# Side-chain replacements in a nanobody against a plant dehydrogenase domain

A helical surface that mixes acidic and nonpolar side chains, bordered by loops carrying basic and aromatic ones, poses a problem of matching: a binder must cover the nonpolar parts without leaving charges buried and unpaired. Here that surface belongs to a D-isomer specific 2-hydroxyacid dehydrogenase catalytic domain-containing protein from Pentapetalae, possibly represented by a single domain. All structures and binding effects below are computed, and would take experiments to confirm.

Target sequence: MEAIGVLMMCPMSDYLETQLEKRFNLFKLWNFPEKNEFLKSNANSVRAVVGNATAGASAELIESLPKLEIVSSFSVGLDKVDLGKCREKGIRVTNTPDVLTDDVADLAIGLMLATLRGLCECDRYVRSGGWKKGDFKLTTKV

Starting nanobody (VHH): QVQLVESGGGLVQAGGSLRLSCAASGSISRIFMMGWYRQAPGKQRELVAAIFSSGSIFYADSVKGRFTLSRDNAKNTVYLQMNSLKPEDTAVYYCNVIDDDAYWGQGTQVTVSS

Predicted complex (target, then binder):
Amino acid sequence: MEAIGVLMMCPMSDYLETQLEKRFNLFKLWNFPEKNEFLKSNANSVRAVVGNATAGASAELIESLPKLEIVSSFSVGLDKVDLGKCREKGIRVTNTPDVLTDDVADLAIGLMLATLRGLCECDRYVRSGGWKKGDFKLTTKV
Amino acid sequence: QVQLVESGGGLVQAGGSLRLSCAASGSISRIFMMGWYRQAPGKQRELVAAIFSSGSIFYADSVKGRFTLSRDNAKNTVYLQMNSLKPEDTAVYYCNVIDDDAYWGQGTQVTVSS
């Protein structure tokens, strides 16, 4: 199983953190006092950003992560995510309409895996480089 | 290799019912999630319903109360019972199964006529 780099922008639930660590190479941004040094060393490893209503993905951050494929925000709104930049670069954005529960975390992880580890219906070697662009959208009212 | 066998799609009049099934076989370690996405022409692919290894089930708001997802763990099979179908449910429905990787079915067409 290939290790996929995930950048977690701020502390959230212990369950979410544990489940991300199980499946990904999890970078916790709050453990890196020098953000620029983190980016120099790790930017090409990061394929997903996990944030919330207070810590998202600015245009500057998105530009600094050349391999970024998905931004998963645990927030009703997406005010902290530069949606224009995401669309320009083909980056998918998901959000949740609710409090971060274990079930909401599992749903978000499922969407991330579907985006980052998707295979075409034939087999692994036949999948397109363009996994059905743009458009996993979680819009639910609970 | 993982193989997904989808069935149950077709043409139905509004108010009718269909039942989709998706059986997963092959080299599957431990299933984290099984469920269904759908995509209508010109629209984004959206998650319809998913059941997780915890037993929790998610439904999109547009299908709550009309669709029921169930799972047969012995057969690694998930079923989507689709009742009270509406023209806006018309789409290609894709089975999605996740262990450590995500697997997709080839899609099955559901068409709901008025």

Numbering is sequential along each chain and follows no antibody scheme. Each mutant is compared with the parent, the best design up to that point.

## 1. Y59F

Binder Y59, in CDR2, has no steady contact with the target. Under Y59F, predicted affinity holds steady, and the parent is kept. F59 makes no steady contact either, so the hydroxyl seems dispensable. The pose shifts: binder I98 gains target A114, and binder D101 loses its salt bridge to target R117.

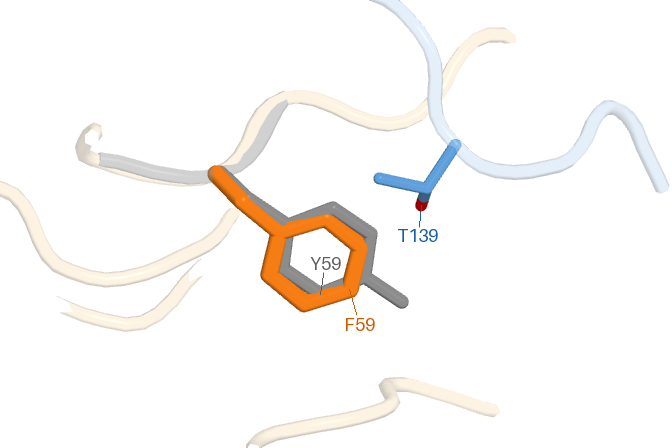
Y59F near target T139, with the old binder laid onto the new pose; in the close-ups, old side chains are gray, new ones orange and target residues blue. In every panel, a dashed line is a polar contact in that particular model; a bond that most other predictions lack is treated as absent in the text.

## 2. F58Y

Binder F58, in CDR2, rests against target L107. With F58Y in place, the binder is expected to bind about as well, and the parent stays. Tyrosine keeps that contact and also reaches target V142, suggesting room for a hydroxyl but little reward for it.

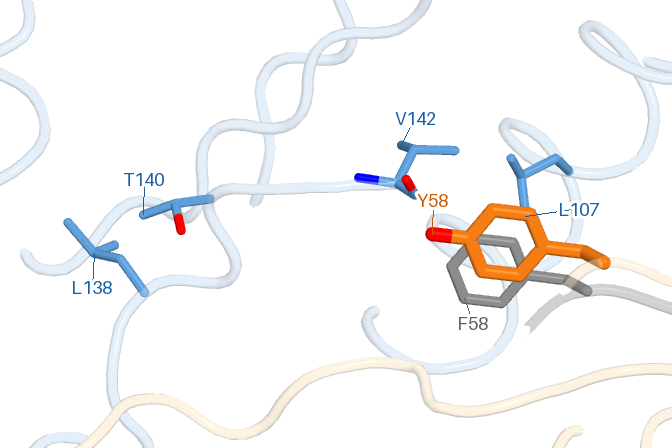
F58Y with target L107, L138, T140 and V142.

## 3. F32L

Binder F32, in CDR1, lies against target R23, D106, I109 and L113. F32L is a large setback for predicted binding and is dropped. The mutant has no reliable pose. Leucine is still nonpolar, but probably cannot fill the space between these helical residues as a broad, flat ring does.

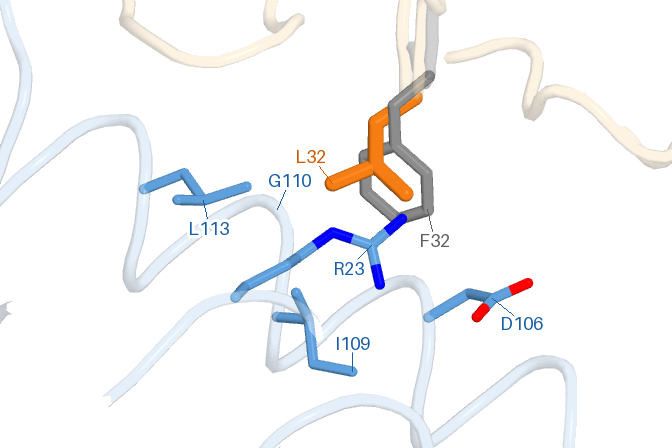
F32L laid onto the parent's pose, with target R23, D106, I109, G110 and L113.

## 4. F32Y and D100S

This mutant changes the same ring together with binder D100, a CDR3 residue touching target M1. Predicted binding strength is far lower than for the parent, which is kept. No dependable complex emerges. Burying a hydroxyl near target I109 and L113 could be costly, but the two replacements cannot be separated.

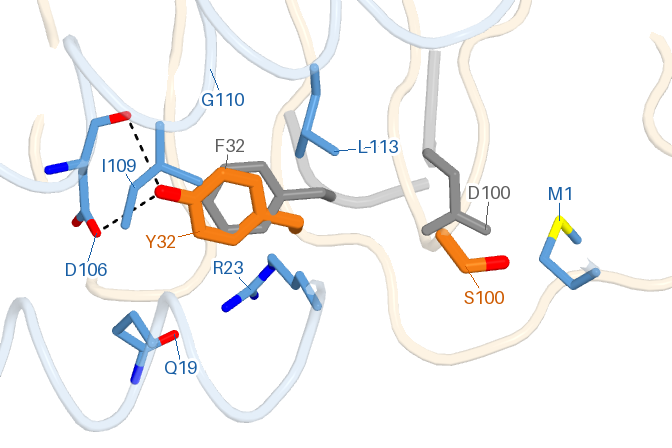
F32Y and D100S with target M1, R23, D106, I109 and L113.

## 5. I98A

Binder I98, in CDR3, covers target G110 and L113. Under I98A, computed affinity goes down, and the replacement is discarded. The placement of the binder becomes uncertain. Glycine leaves a hollow on a helix surface, and alanine is probably too short to fill it.

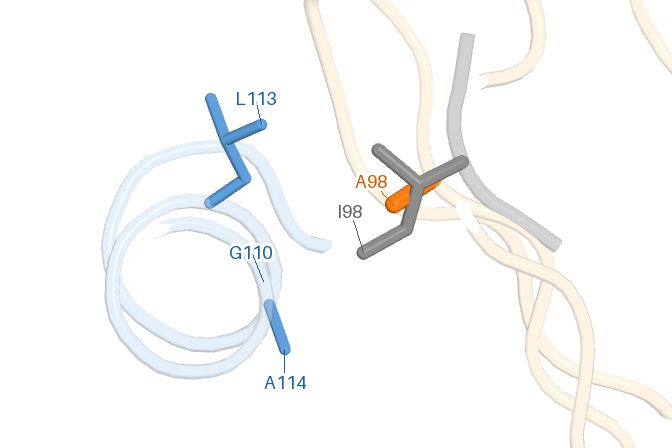
I98A laid onto the parent's pose, with target G110, L113 and A114.

## 6. I98R and D101N

Binder I98, over target G110 and L113, changes along with its CDR3 neighbour D101, which forms a salt bridge with target R117. With both replacements, the binder is predicted to bind worse, and the parent stands. No pose is well supported. A charge on the nonpolar patch or the loss of the ion pair could be responsible.

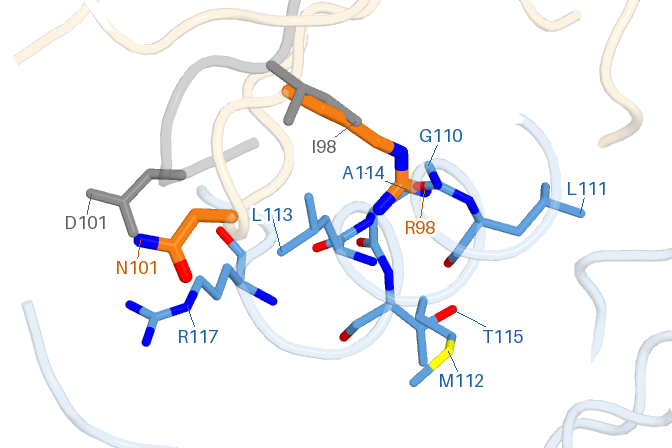
I98R and D101N laid onto the parent's pose, with target G110, L113, A114 and R117.

## 7. D101P

Here binder D101, the partner of target R117, changes alone. D101P is a major setback for modelled binding and is not retained. The complex has no convincing pose. Since mutant 1 loses the same salt bridge without penalty, the likelier cause is proline distorting the backbone next to binder A102, which hydrogen-bonds to the target.

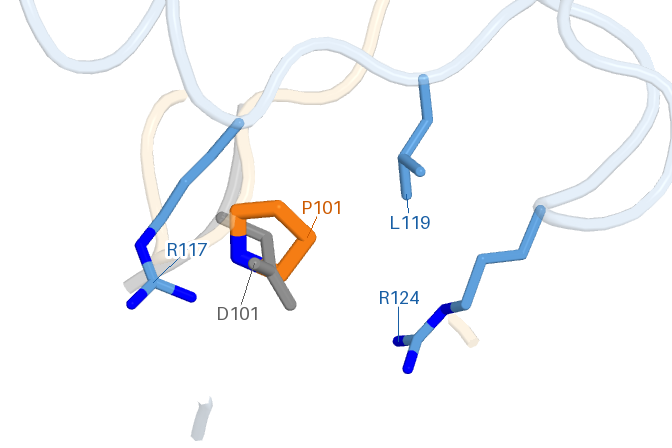
D101P laid onto the parent's pose, with target R117, L119 and R124.

## 8. D100L

Binder D100 touches target M1. Predicted binding strength for D100L is level with the parent's, so the parent remains. Leucine finds no steady partner, which suggests that neither the acid nor its contact contributes much.

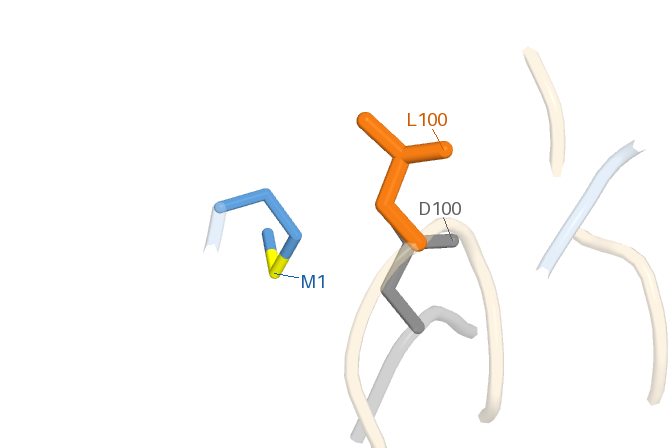
D100L with target M1.

## 9. I98L and Y103P

Binder I98 covers target G110 and L113, while binder Y103, also in CDR3, leans on target L119. Under this pair, predicted affinity falls sharply, and neither replacement is kept. The binder cannot be placed reliably. Proline may disturb the backbone beside binder A102, though leucine's different branching could also matter.

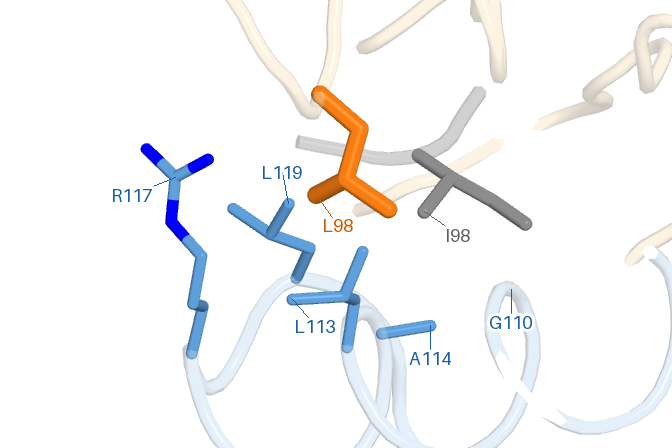
I98L with target G110, L113, A114, R117 and L119.

## 10. A102H

Binder A102, in CDR3, makes backbone-to-backbone hydrogen bonds with target R117 and L119. With A102H in place, the binder is expected to bind much worse, and alanine stays. The mutant lacks a trustworthy pose. Such bonds require the chains to approach closely, which a bulky imidazole plausibly prevents.

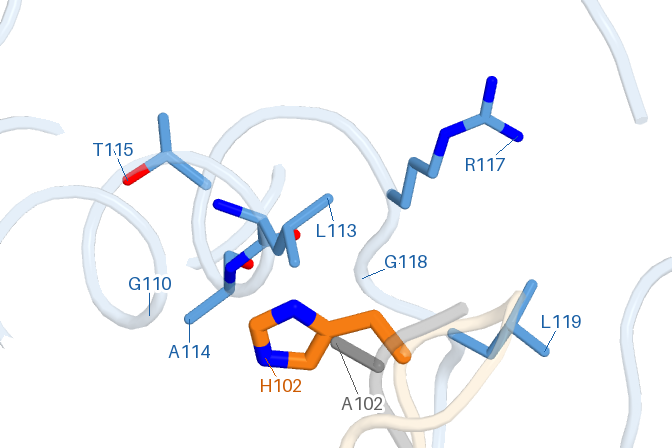
A102H laid onto the parent's pose, with target A114, R117, G118 and L119.

## 11. S56K

Binder S56, in CDR2, hydrogen-bonds to target D103. S56K improves predicted binding, and this mutant becomes the parent. Lysine lies against target D103 and may benefit from its opposite charge, although no salt bridge is seen. Elsewhere, binder Q44 hydrogen-bonds to the backbone of target D135, binder F58 gains target D103, and binder I98 gains target A114. The bridge from binder D101 to target R117 is lost.

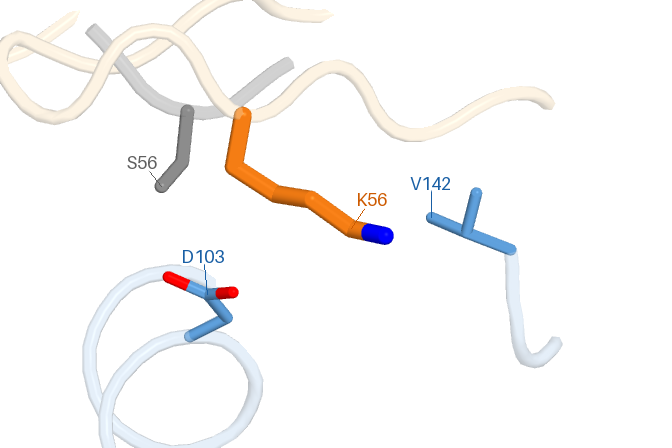
S56K with target D103 and V142.

## 12. M33R

Binder M33, in CDR1, has no steady target contact. Computed binding strength for M33R is far below the parent's, and the replacement is rejected. No credible pose is found. Lost contacts cannot explain this, but arginine may bring an unpaired charge toward the nonpolar stretch around target L107 and G110.

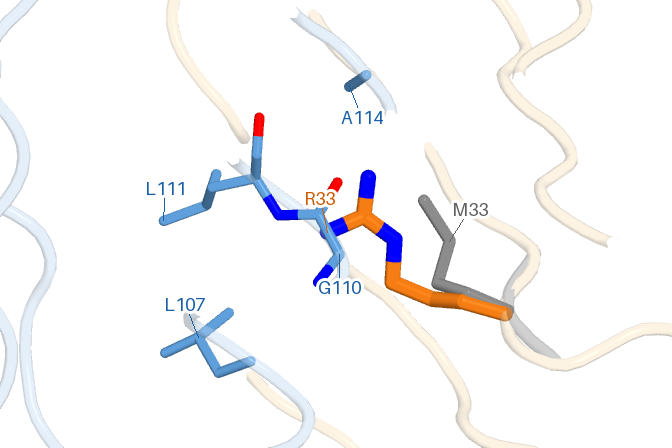
M33R laid onto the parent's pose, with target L107, G110, L111 and A114.

## 13. F32K and I98P

In the current parent, binder F32 meets target D106, I109 and L113, and binder I98 meets target G110, L113 and A114. Under F32K with I98P, predicted affinity drops steeply, and the parent is unchanged. The binder has no settled position. Both replacements remove nonpolar cover from the same helix, and either might be enough to cause the loss.

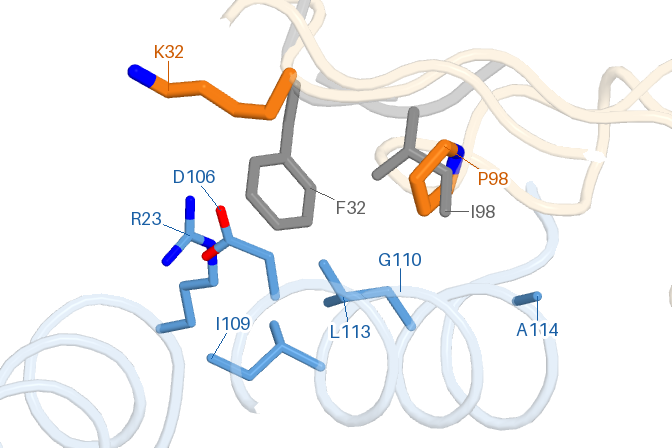
F32K and I98P laid onto the parent's pose, with target D106, I109, G110, L113 and A114.

## 14. S54R

Binder S54, in CDR2, only grazes target D103 and D106. With S54R in place, the binder is predicted to bind better, and the mutant becomes the new parent. Arginine forms salt bridges with both aspartates, which sit about one helical turn apart. Its reach and broad, positively charged tip probably explain the gain. The pose shifts, and binder R45 loses contact with target W131.

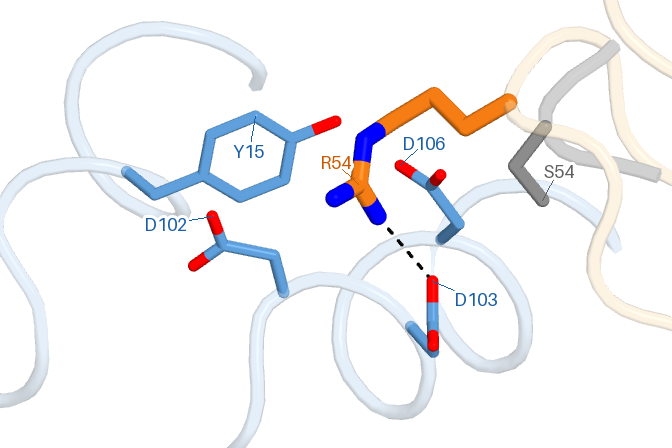
S54R with target Y15, D102, D103 and D106.

## 15. F52V

Binder F52, in CDR2, sits against target D106 and L107. F52V is a neutral change for predicted binding and is not carried forward. Valine keeps both contacts and adds target D103. In a shifted pose, binder F32 and M33 reach target G110, and M33 also meets target L107, perhaps compensating for the missing ring.

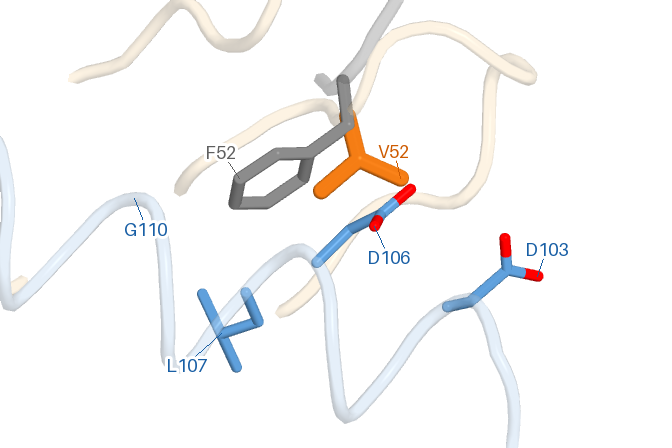
F52V with target D103, D106, L107 and G110.

## 16. F58L

Binder F58 now contacts target D103 and L107. Modelled binding strength for F58L is much lower than for the parent, so phenylalanine stays. No pose can be assigned with confidence. Given that tyrosine was tolerated earlier, this position seems to need a ring more than nonpolar character alone.

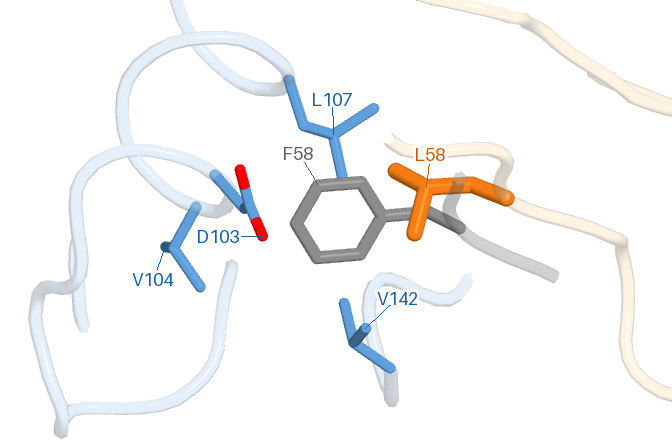
F58L with target D103, V104, L107 and V142.

## 17. F58S

The same binder ring, on target D103 and L107, is replaced by a small polar group. Under F58S, predicted affinity goes down, and the parent is retained. The pose shifts and serine just brushes target L107 and V142, again consistent with a need for the ring. The contacts do not explain why serine costs less than leucine.

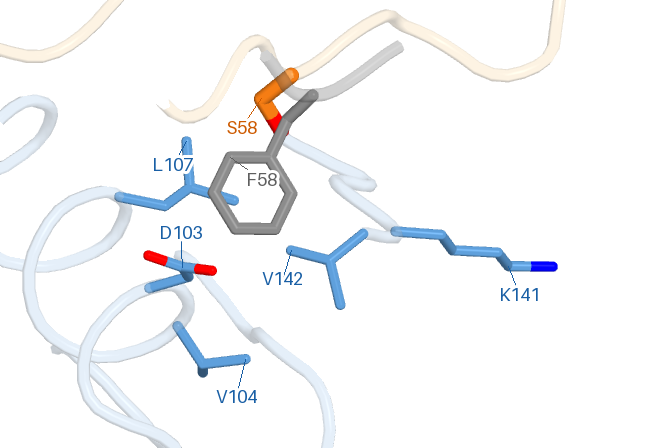
F58S with target D103, V104, L107, K141 and V142.

## 18. N96V and D100R

In CDR3, binder N96 lightly touches target A114, and binder D100 now makes a backbone hydrogen bond to target R117. With N96V and D100R in place, the binder is expected to bind better, and both are carried forward. V96 has no steady contact, while R100 rests on target M1. Binder D101 regains its bridge to target R117, binder M33 gains target G110, and binder Y37 loses target L111. A resettled CDR3 may underlie the gain, but neither replacement can be credited alone.

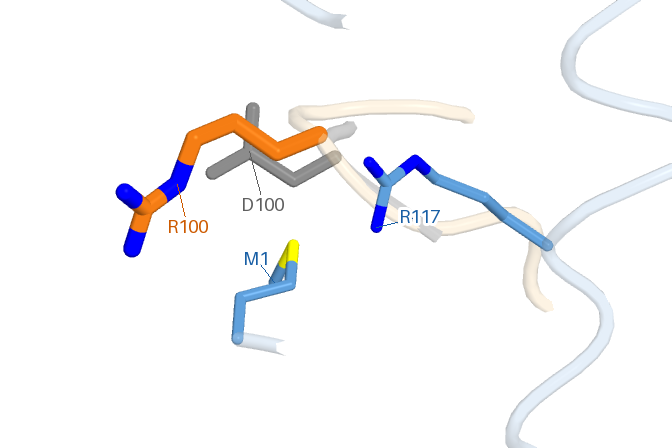
D100R with target M1 and R117.

## What the predictions favor

The best design is mutant 18, which carries S54R, S56K, N96V and D100R. It is predicted to bind far better than the starting nanobody, and its interface is modelled with moderate confidence.

Final sequence: QVQLVESGGGLVQAGGSLRLSCAASGSISRIFMMGWYRQAPGKQRELVAAIFSRGKIFYADSVKGRFTLSRDNAKNTVYLQMNSLKPEDTAVYYCVVIDRDAYWGQGTQVTVSS

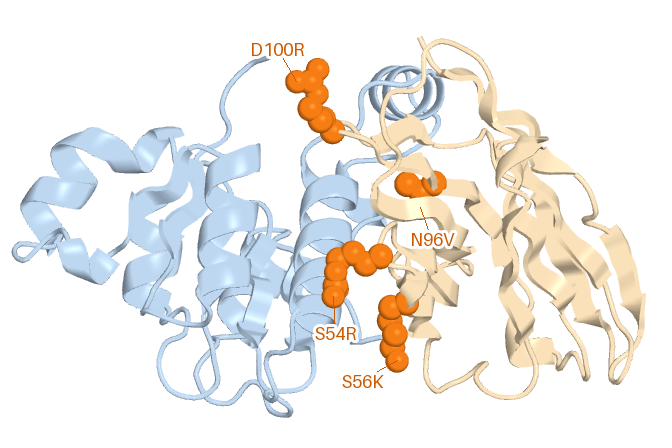
The whole final complex, with the target pale blue, the binder pale orange and the side chains that differ from the start as orange spheres.

The predictions favor nonpolar cover along the target helix from L107 to A114: phenylalanine at binder position 32, isoleucine at 98 and an aromatic ring at 58. Position 52 accepts the smaller valine. At the acidic end of that helix, they favor long basic side chains, with binder R54 bridging target D103 and D106 and binder K56 alongside D103.

At the target loop containing R117 and L119, they favor a small residue at binder position 102 and undisturbed backbone pairing. The salt bridge from binder D101 appears optional, position 100 tolerates leucine, and V96 and R100 are supported only as a pair. Binder framework residues Y37, Q44, R45, L47 and W104 complete the modelled interface, Q44 through hydrogen bonds to target K137 and T139, but these positions are untested.

The changes to avoid are smaller side chains at binder positions 32, 58 and 98, arginine at 33, bulk at 102 and proline at 101 or, less certainly, elsewhere in CDR3.